Q: How does an antibody hold a largely helical surface where arginine and lysine crowd beside a few hydrophobic side chains? The target is a DUF503 domain-containing protein from a Clostridia bacterium.

Target: MNSLRPGEKKKNMLVGTCFLTLYIHSSISLKDKRRVVQGLCHRLRKRFPVCVAEIDYQEYWQKAGLGVAYLSNESSQIYRVLQQVVNYVDCSADVEIVDFFIEIL

Starting Fv: VH: QVQLQESGAGLVKPSETLSLTCGVAGGSDGSYFSSWIRQPPGKGLEWIGEIDGGGSTIYNPSLKSRVTISVDTSKSQFSLKLSSVTAADTAVYYCARDDLELGESSDQEYWGQGTLVTVSS VL: DIQMTQSPSILSASVGDRVTITCRASQSVLGRLAWYQQKPGKAPTLVIYDTSNLQSGVPSRFSGTESGTEFTLTISSLQPDDFATYYCQQLRGHSDTFGQGTKLEIK

Co-folded model of the target and the binder:
């Protein structure tokens, strides 16, 4: 039976984040944008074990900043899951990804 | 309390379009999925597709070429059209809705009672 | 697509029995798995969401677990109301695929 040394195993809690900058070309009002973004967030929460919210550009009619977070003990799994999120959003006809950034905190 | 009610023709001729509407009472604005599921008599459940409040859709790949799901938020309705039907499309059709207010769990899921649609000449 | 293989197709049991029903996914579903109960002539009702979370109003004798890509619904002490058909459903893939169903019937 192996005992833990100070710092072992307890440092395997990693949080990955992905920030996506989105363009919603069909939106003609803030209400239109919010419906598209809310729908997308709901789909992401259904399909992936992530936390997601609009975190920037709330005042823009056609622009949204989406923040996504995923907790794991392996950095490779974090990149894999967050890349799947990016790929899922990229396949949506409702939005265009202007930019995205994945980071482990 | 959310209540769903399917409506539409119960008999459809082969090669025609099956058309159903689901009326939604008591749902929240915003975060939700609206779905169609079918079940041939004596068989298992088959997911047809879904639509969100903004009109974004996903369809079962095996049905995608024949399926259209749409939403009319002003009437609190969503609909299913399935074109070019055959006897294999005979099934009980259910509408369903997932009202997810806080986003972390799917605690509120509602189903209609289902409506049998028979495809027969 | 993610395929769900559900077993057994038919399960005969008596009131008071502990029963288990299994679904295996063809690939990882990241815990996006639900269990439904359906009685004849009625719509399915949600029992378990996200692999192990009980839906509101569902008795605590129902539980869900996961090992790899294999998912198990357990009823710890079967009651008369529990005789029904059960379906698993994955929600991770490009479609929400159901398992083929398990009919739980009285022995």
């Amino acid at each position: 039976m192996n005992s833990l040394r100070p710092g072992e195993k307890k440092k395997n809690m990693l949080v990955g984040t992905c920030f996506l900058t989105l363009y919603i070309h069909s939106s003609i009002s803030l209400k239109d944008k919010r419906r598209v973004v809310q729908g997308l967030c709901h789909r992401l929460r259904k399909r992936f074990p992530v936390c997601v919210a609009e975190i920037d550009y709330q005042e823009y009619w056609q622009k949204a900043g989406l923040g996504v977070a995923y907790l794991s003990n392996e950095s490779s799994q974090i990149y894999r899951v967050l890349q799947q999120v990016v790929n899922y959003v990229d396949c949506s006809a409702d939005v265009e990804i202007v930019d995205f950034f994945i980071e482990i905190l | 309390q959310v209540q769903l009610q399917e409506s539409g023709a119960g008999l459809v001729k082969p090669s025609e379009t099956l058309s159903l509407t689901c009326g939604v009472a008591g749902g929240s604005d915003g975060s939700y999925f609206s779905s169609w599921i079918r079940q041939p008599p004596g068989k298992g459940l088959e997911w047809i597709g879904e639509i969100d409040g903004g009109g974004s859709t996903i369809y079962n790949p095996s049905l995608k070429s024949r399926v259209t799901i749409s939403v009319d938020t002003s009437k609190s309705q969503f609909s299913l059209k399935l074109s070019s039907v055959t006897a294999a499309d005979t099934a009980v059709y259910y509408c369903a809705r997932d009202d997810l207010e806080l986003g972390e769990s799917s605690d509120q899921e509602y189903w209609g009672q289902g409506t049998l649609v028979t495809v027969s000449s | 697509d993610i395929q769900m293989t559900q077993s057994p197709s038919i399960l005969s049991a008596s009131v008071g029995d502990r029963v288990t029903i299994t679904c295996r996914a063809s690939q990882s579903v990241l815990g996006r798995l639900a269990w439904y109960q359906q009685k004849p002539g009625k719509a399915p009702t949600l029992v378990i969401y996200d692999t192990s979370n009980l839906q509101s109003g569902v008795p605590s004798r129902f539980s869900g677990t996961e090992s790899g890509t294999e998912f198990t619904l357990t009823i710890s002490s079967l009651q008369p109301d529990d005789f029904a058909t059960y379906y698993c459903q994955q929600l991770r893939g490009h479609s929400d695929t159901f398992g083929q169903g398990t009919k739980l019937e009285i022995k």

A: Those basic residues offer both charged tips and nonpolar stems. The structures and binding effects here are model predictions, and experiments might show something different. Numbering is sequential along each chain, and each mutant is compared with the parent, the best design so far.

Q: Is the VH G30L, VL L91Q mutant predicted to bind worse than the parent?

A: No, it is about equivalent, and the parent stays. Glutamine, like leucine, lies against target K46 and hydrogen-bonds to R47 through its backbone. VH position 30 only grazes target Q38 either way. VL R32 loses its bond to the target R45 backbone.

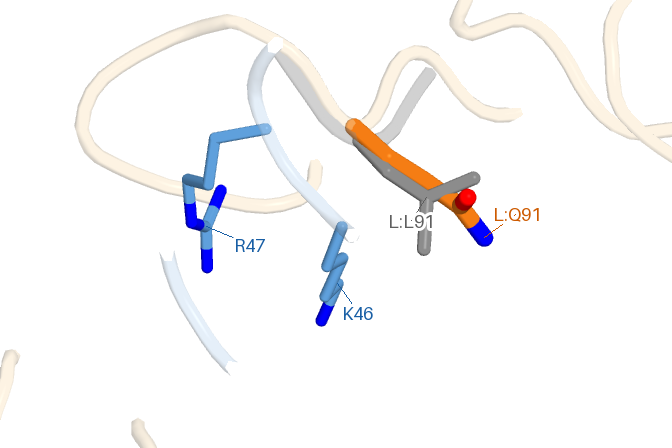
VL L91Q beside target K46 and R47, with the old side chain gray, the new one orange and target residues blue. Each close-up shows one of several predicted models, with close polar atoms joined by dashes; the discussion ignores those that don't recur across predictions.

Q: Tell me what VH S31A with VL R32D does to predicted affinity.

A: It lowers it sharply, leaving no reliable model of the complex. VH S31 only brushes target Q38 and H42, whereas VL R32 hydrogen-bonds to the target backbone at R45 and F48 and rests against R47, F48 and P49. Losing arginine is the likelier cause, though it is not isolated.

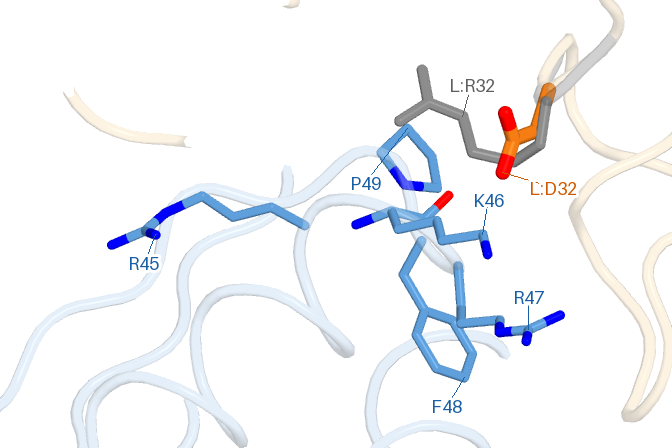
VL R32D laid onto the parent's pose, with target R45 through P49.

Q: Give a verdict on VH S31F with VL R32F: tighter, looser or the same?

A: Far looser in the prediction, with no dependable placement. Phenylalanine offers bulk at VL 32, but its ring cannot replace arginine's hydrogen bonds. The VH substitution may also contribute.

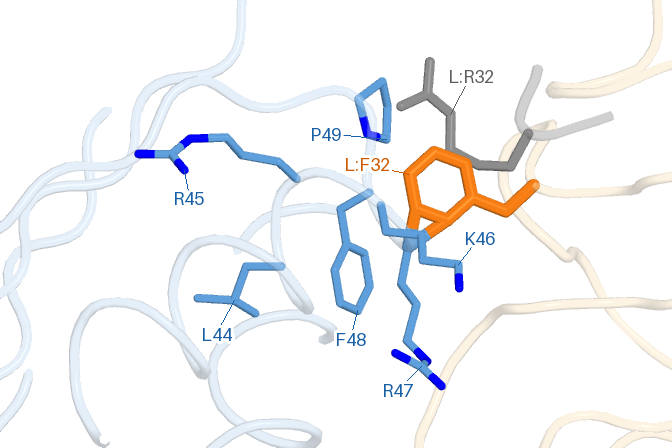
VL R32F with target L44 through P49.

Q: Is VH S31I with VH I51A beneficial, detrimental or neutral?

A: Detrimental to modelled binding. VH I31 reaches target R35 and Q38, and VH A51 grazes R43 where isoleucine has no steady contact. Target K46 loses VH F33 and E50 but gains a salt bridge from VH D98, while VL R92 leaves target F48. The rearrangement seems to cost more than it returns.

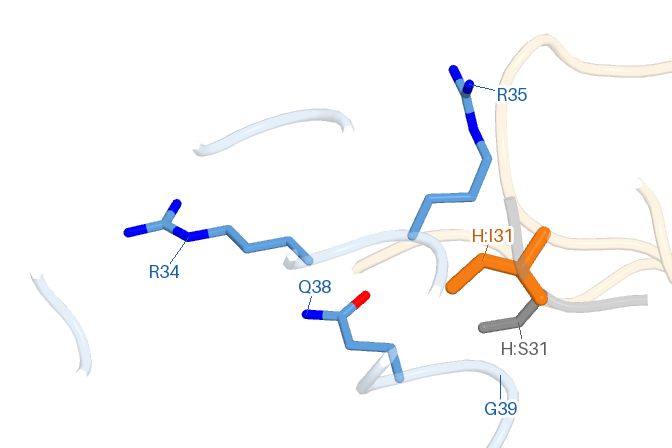
VH S31I with target R34, R35, Q38 and G39, the parent laid onto the new pose.

Q: Does VL L91E do anything to binding at all?

A: Yes, it is predicted to weaken it greatly, and no trustworthy complex emerges. Leucine sits against target K46, so an acid might look attractive. But VH E50 and VL D96 already pair with K46 and R47, and another negative charge may be repelled or poorly solvated.

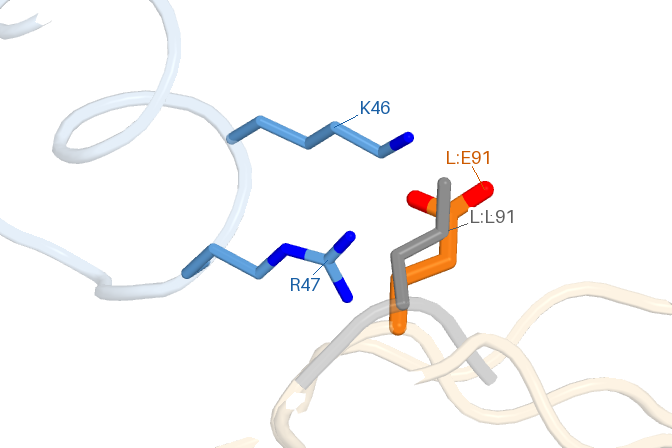
VL L91E with target K46 and R47.

Q: Is the VL R32S, VL G93E mutant expected to bind worse than the parent?

A: Yes, far worse, and its placement is uncertain. Serine is probably too short to reproduce arginine's contacts. VL G93 bonds to target R47 through its backbone, which glutamate could distort. Either substitution could be responsible.

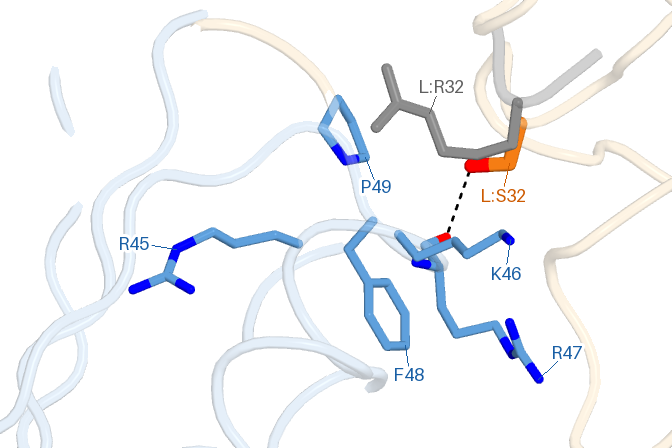
VL R32S with target R45 through P49.

Q: What does VH Y32L with VH E50W do to computed affinity?

A: It lowers it. VH position 32 has no steady contact before or after. Tryptophan leans on target R43 but gives up glutamate's salt bridges to K46 and R47, plausibly the main cost. VH F33 also trades target R43 and K46 for G39.

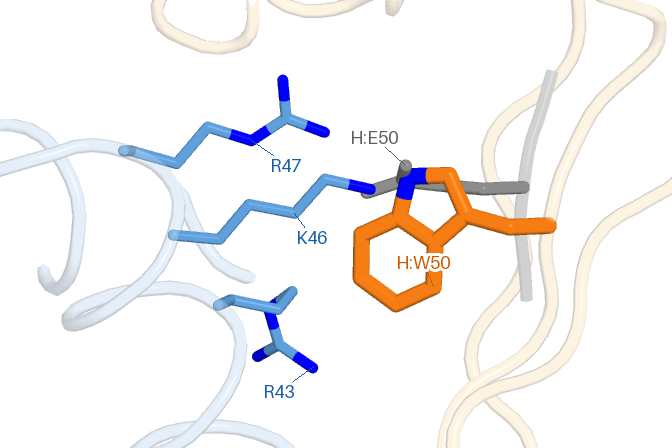
VH E50W with target R43, K46 and R47.

Q: Tighter, looser or the same for VH D29I with VL L91V?

A: Tighter, by prediction, and this mutant becomes the parent. Valine keeps leucine's contact with target K46 and the backbone bond to R47, while neither residue at VH 29 steadily touches the target. The contacts do not explain the gain or assign the credit.

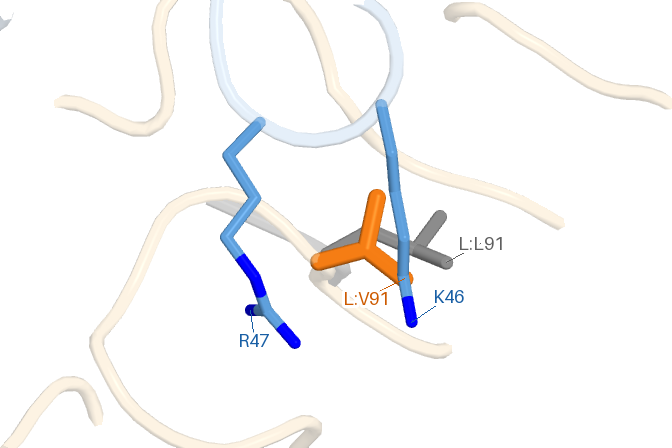
VL L91V with target K46 and R47.

Q: Choose a label for VH D52W with VL V91D: beneficial, detrimental or neutral.

A: Strongly detrimental to predicted binding, with no convincing bound arrangement. VH D52 touches target G39 and forms a salt bridge with R43, which tryptophan cannot do. Aspartate at VL 91 again puts an acid by target K46. Both may hurt.

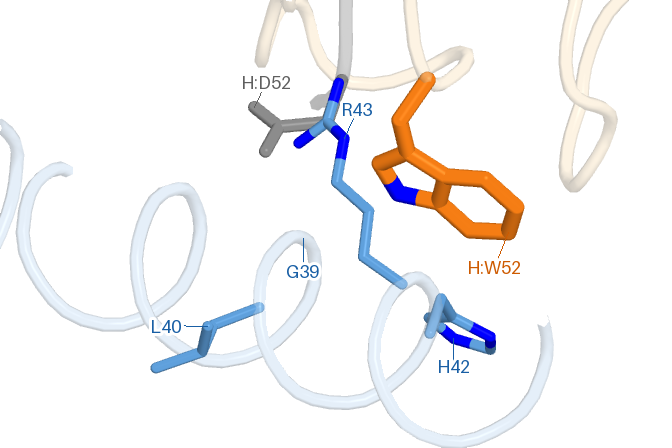
VH D52W with target G39, L40, H42 and R43.

Q: Does VL H94F affect binding at all?

A: Yes, it weakens modelled binding. Histidine rests on target Y88, and phenylalanine touches both Y88 and C91. The contacts leave the loss unexplained, and show that touching more of the target need not help.

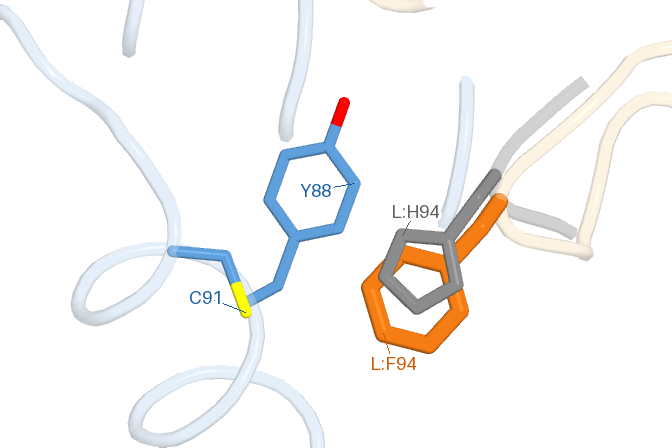
VL H94F with target Y88 and C91.

Q: Is VL L30V predicted to bind worse than the parent?

A: Yes, much worse, and the complex cannot be modelled with confidence. Leucine lies against the nonpolar target residues P49 and V81. Valine is shorter and branches nearer the backbone, so it may fail to reach them.

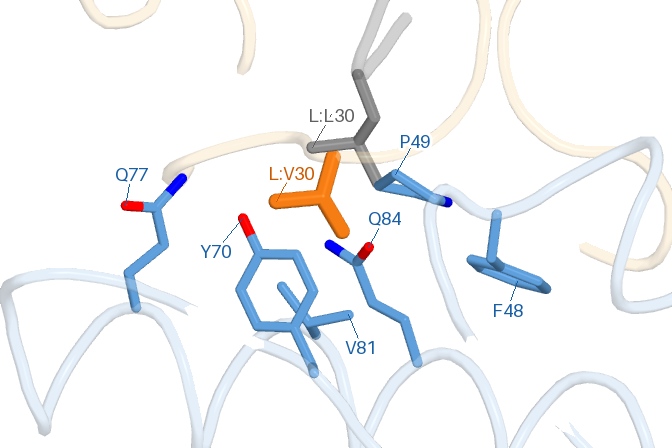
VL L30V with target residues including F48, P49, V81 and Q84.

Q: Tell me what VH G53W with VL S95F does to affinity.

A: It raises predicted affinity, and both substitutions are carried forward. Glycine scarcely meets target R35, whereas tryptophan spreads against Q38 and H42. VL position 95 only skims target R47 either way. The ring's new coverage of the helix is the likelier explanation, though no mutant separates the two.

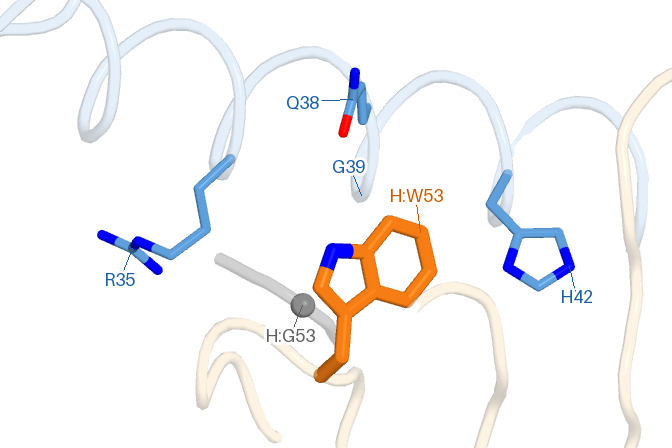
VH G53W with target R35, Q38, G39 and H42.

Q: Your verdict on VH F33I: tighter, looser or the same?

A: Tighter as computed, making it the new parent. Isoleucine keeps target H42 and R43 but releases K46, and VL R32 loses a bond to the K46 backbone. In exchange, VH S31 touches and hydrogen-bonds to target H42, and VH D52 settles against R43. The smaller side chain may let its neighbours approach.

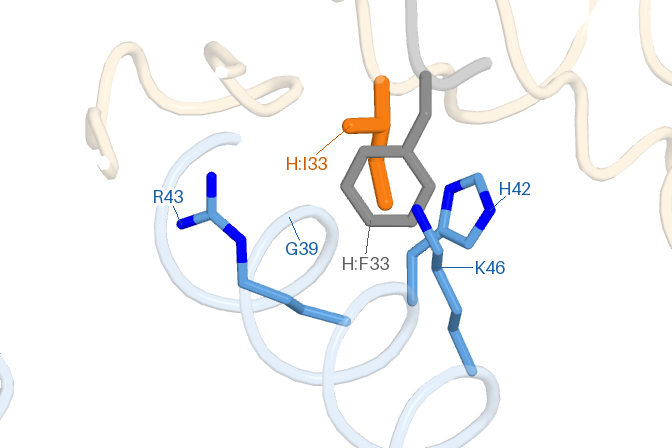
VH F33I with target G39, H42, R43 and K46.

Q: Which label fits VH I58Y with VL L30Q: beneficial, detrimental or neutral?

A: Detrimental to expected binding. Tyrosine stays against target R43 and adds hydrogen bonds to R43 and S92. Glutamine keeps target P49 but exchanges V81 for a bond to Q84. Meanwhile, target R43 loses its salt bridge with VH E50 and its close fit against VH E50 and D52. The new bonds apparently do not repay these losses.

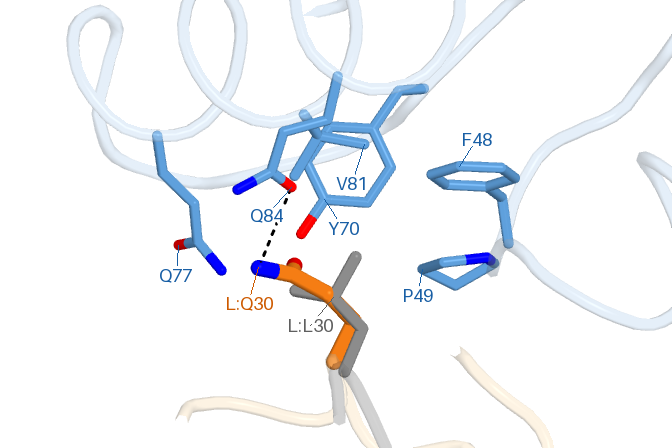
VL L30Q with target residues including P49, V81 and Q84.

Q: Does VH S31K do anything to binding?

A: Yes, it weakens it in the prediction. Serine's hold on target H42 disappears, and lysine only brushes Q38. Hydrogen bonds from VH W53 to target Q38 and VH D107 to target H42 also go, as does VH L100's contact with R45. A long cation probably fits poorly beside this basic helix.

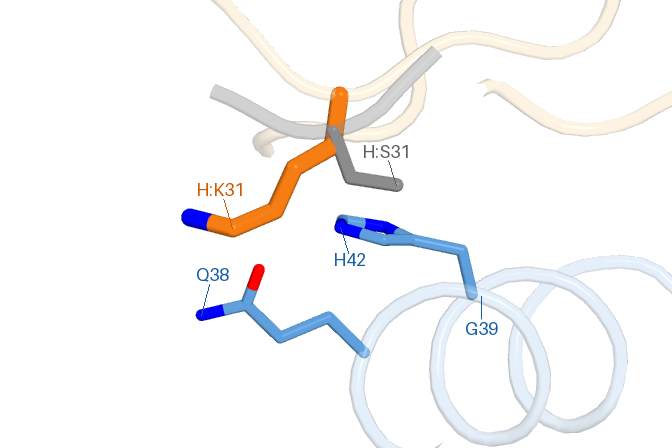
VH S31K with target Q38, G39 and H42.

Q: Which design ranks best overall?

A: The one carrying VH D29I, F33I and G53W with VL L91V and S95F. It is predicted to bind far better than the start, with a confidently modelled interface.

Its sequence: VH: QVQLQESGAGLVKPSETLSLTCGVAGGSIGSYISSWIRQPPGKGLEWIGEIDWGGSTIYNPSLKSRVTISVDTSKSQFSLKLSSVTAADTAVYYCARDDLELGESSDQEYWGQGTLVTVSS VL: DIQMTQSPSILSASVGDRVTITCRASQSVLGRLAWYQQKPGKAPTLVIYDTSNLQSGVPSRFSGTESGTEFTLTISSLQPDDFATYYCQQVRGHFDTFGQGTKLEIK

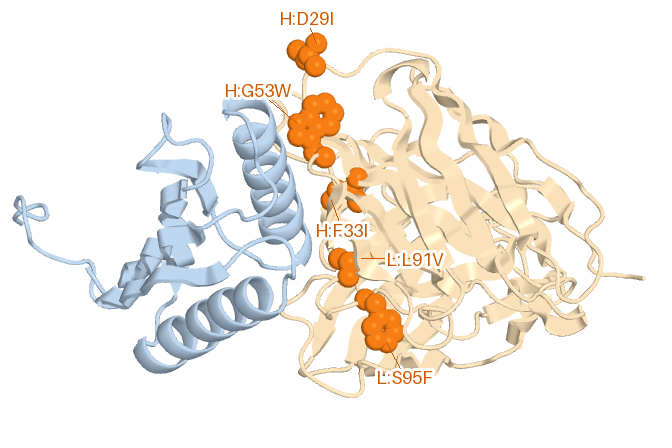
The whole final complex, with the target pale blue, the binder pale orange and side chains that differ from the start as orange spheres.

Q: What does this target want from a binder?

A: The predictions favor precisely placed acids: VH E50, VH D52 and VL D96, which between them pair with target R43, K46 and R47. Along the helix from target R35 to R43, they favor a broad aromatic at VH 53, isoleucine over phenylalanine at VH 33, and a small hydrogen-bonding serine at VH 31. Around target F48 and P49, they favor arginine at VL 32 to bond with the backbone and leucine at VL 30 for nonpolar reach. VL 91 fares best uncharged, with valine in the top design.

They disfavor an acid at VL 91, lysine at VH 31, valine at VL 30 and phenylalanine at VL 94. Paired substitutions also argue against replacing VL R32 or exchanging the VH salt-bridging acids for tryptophan.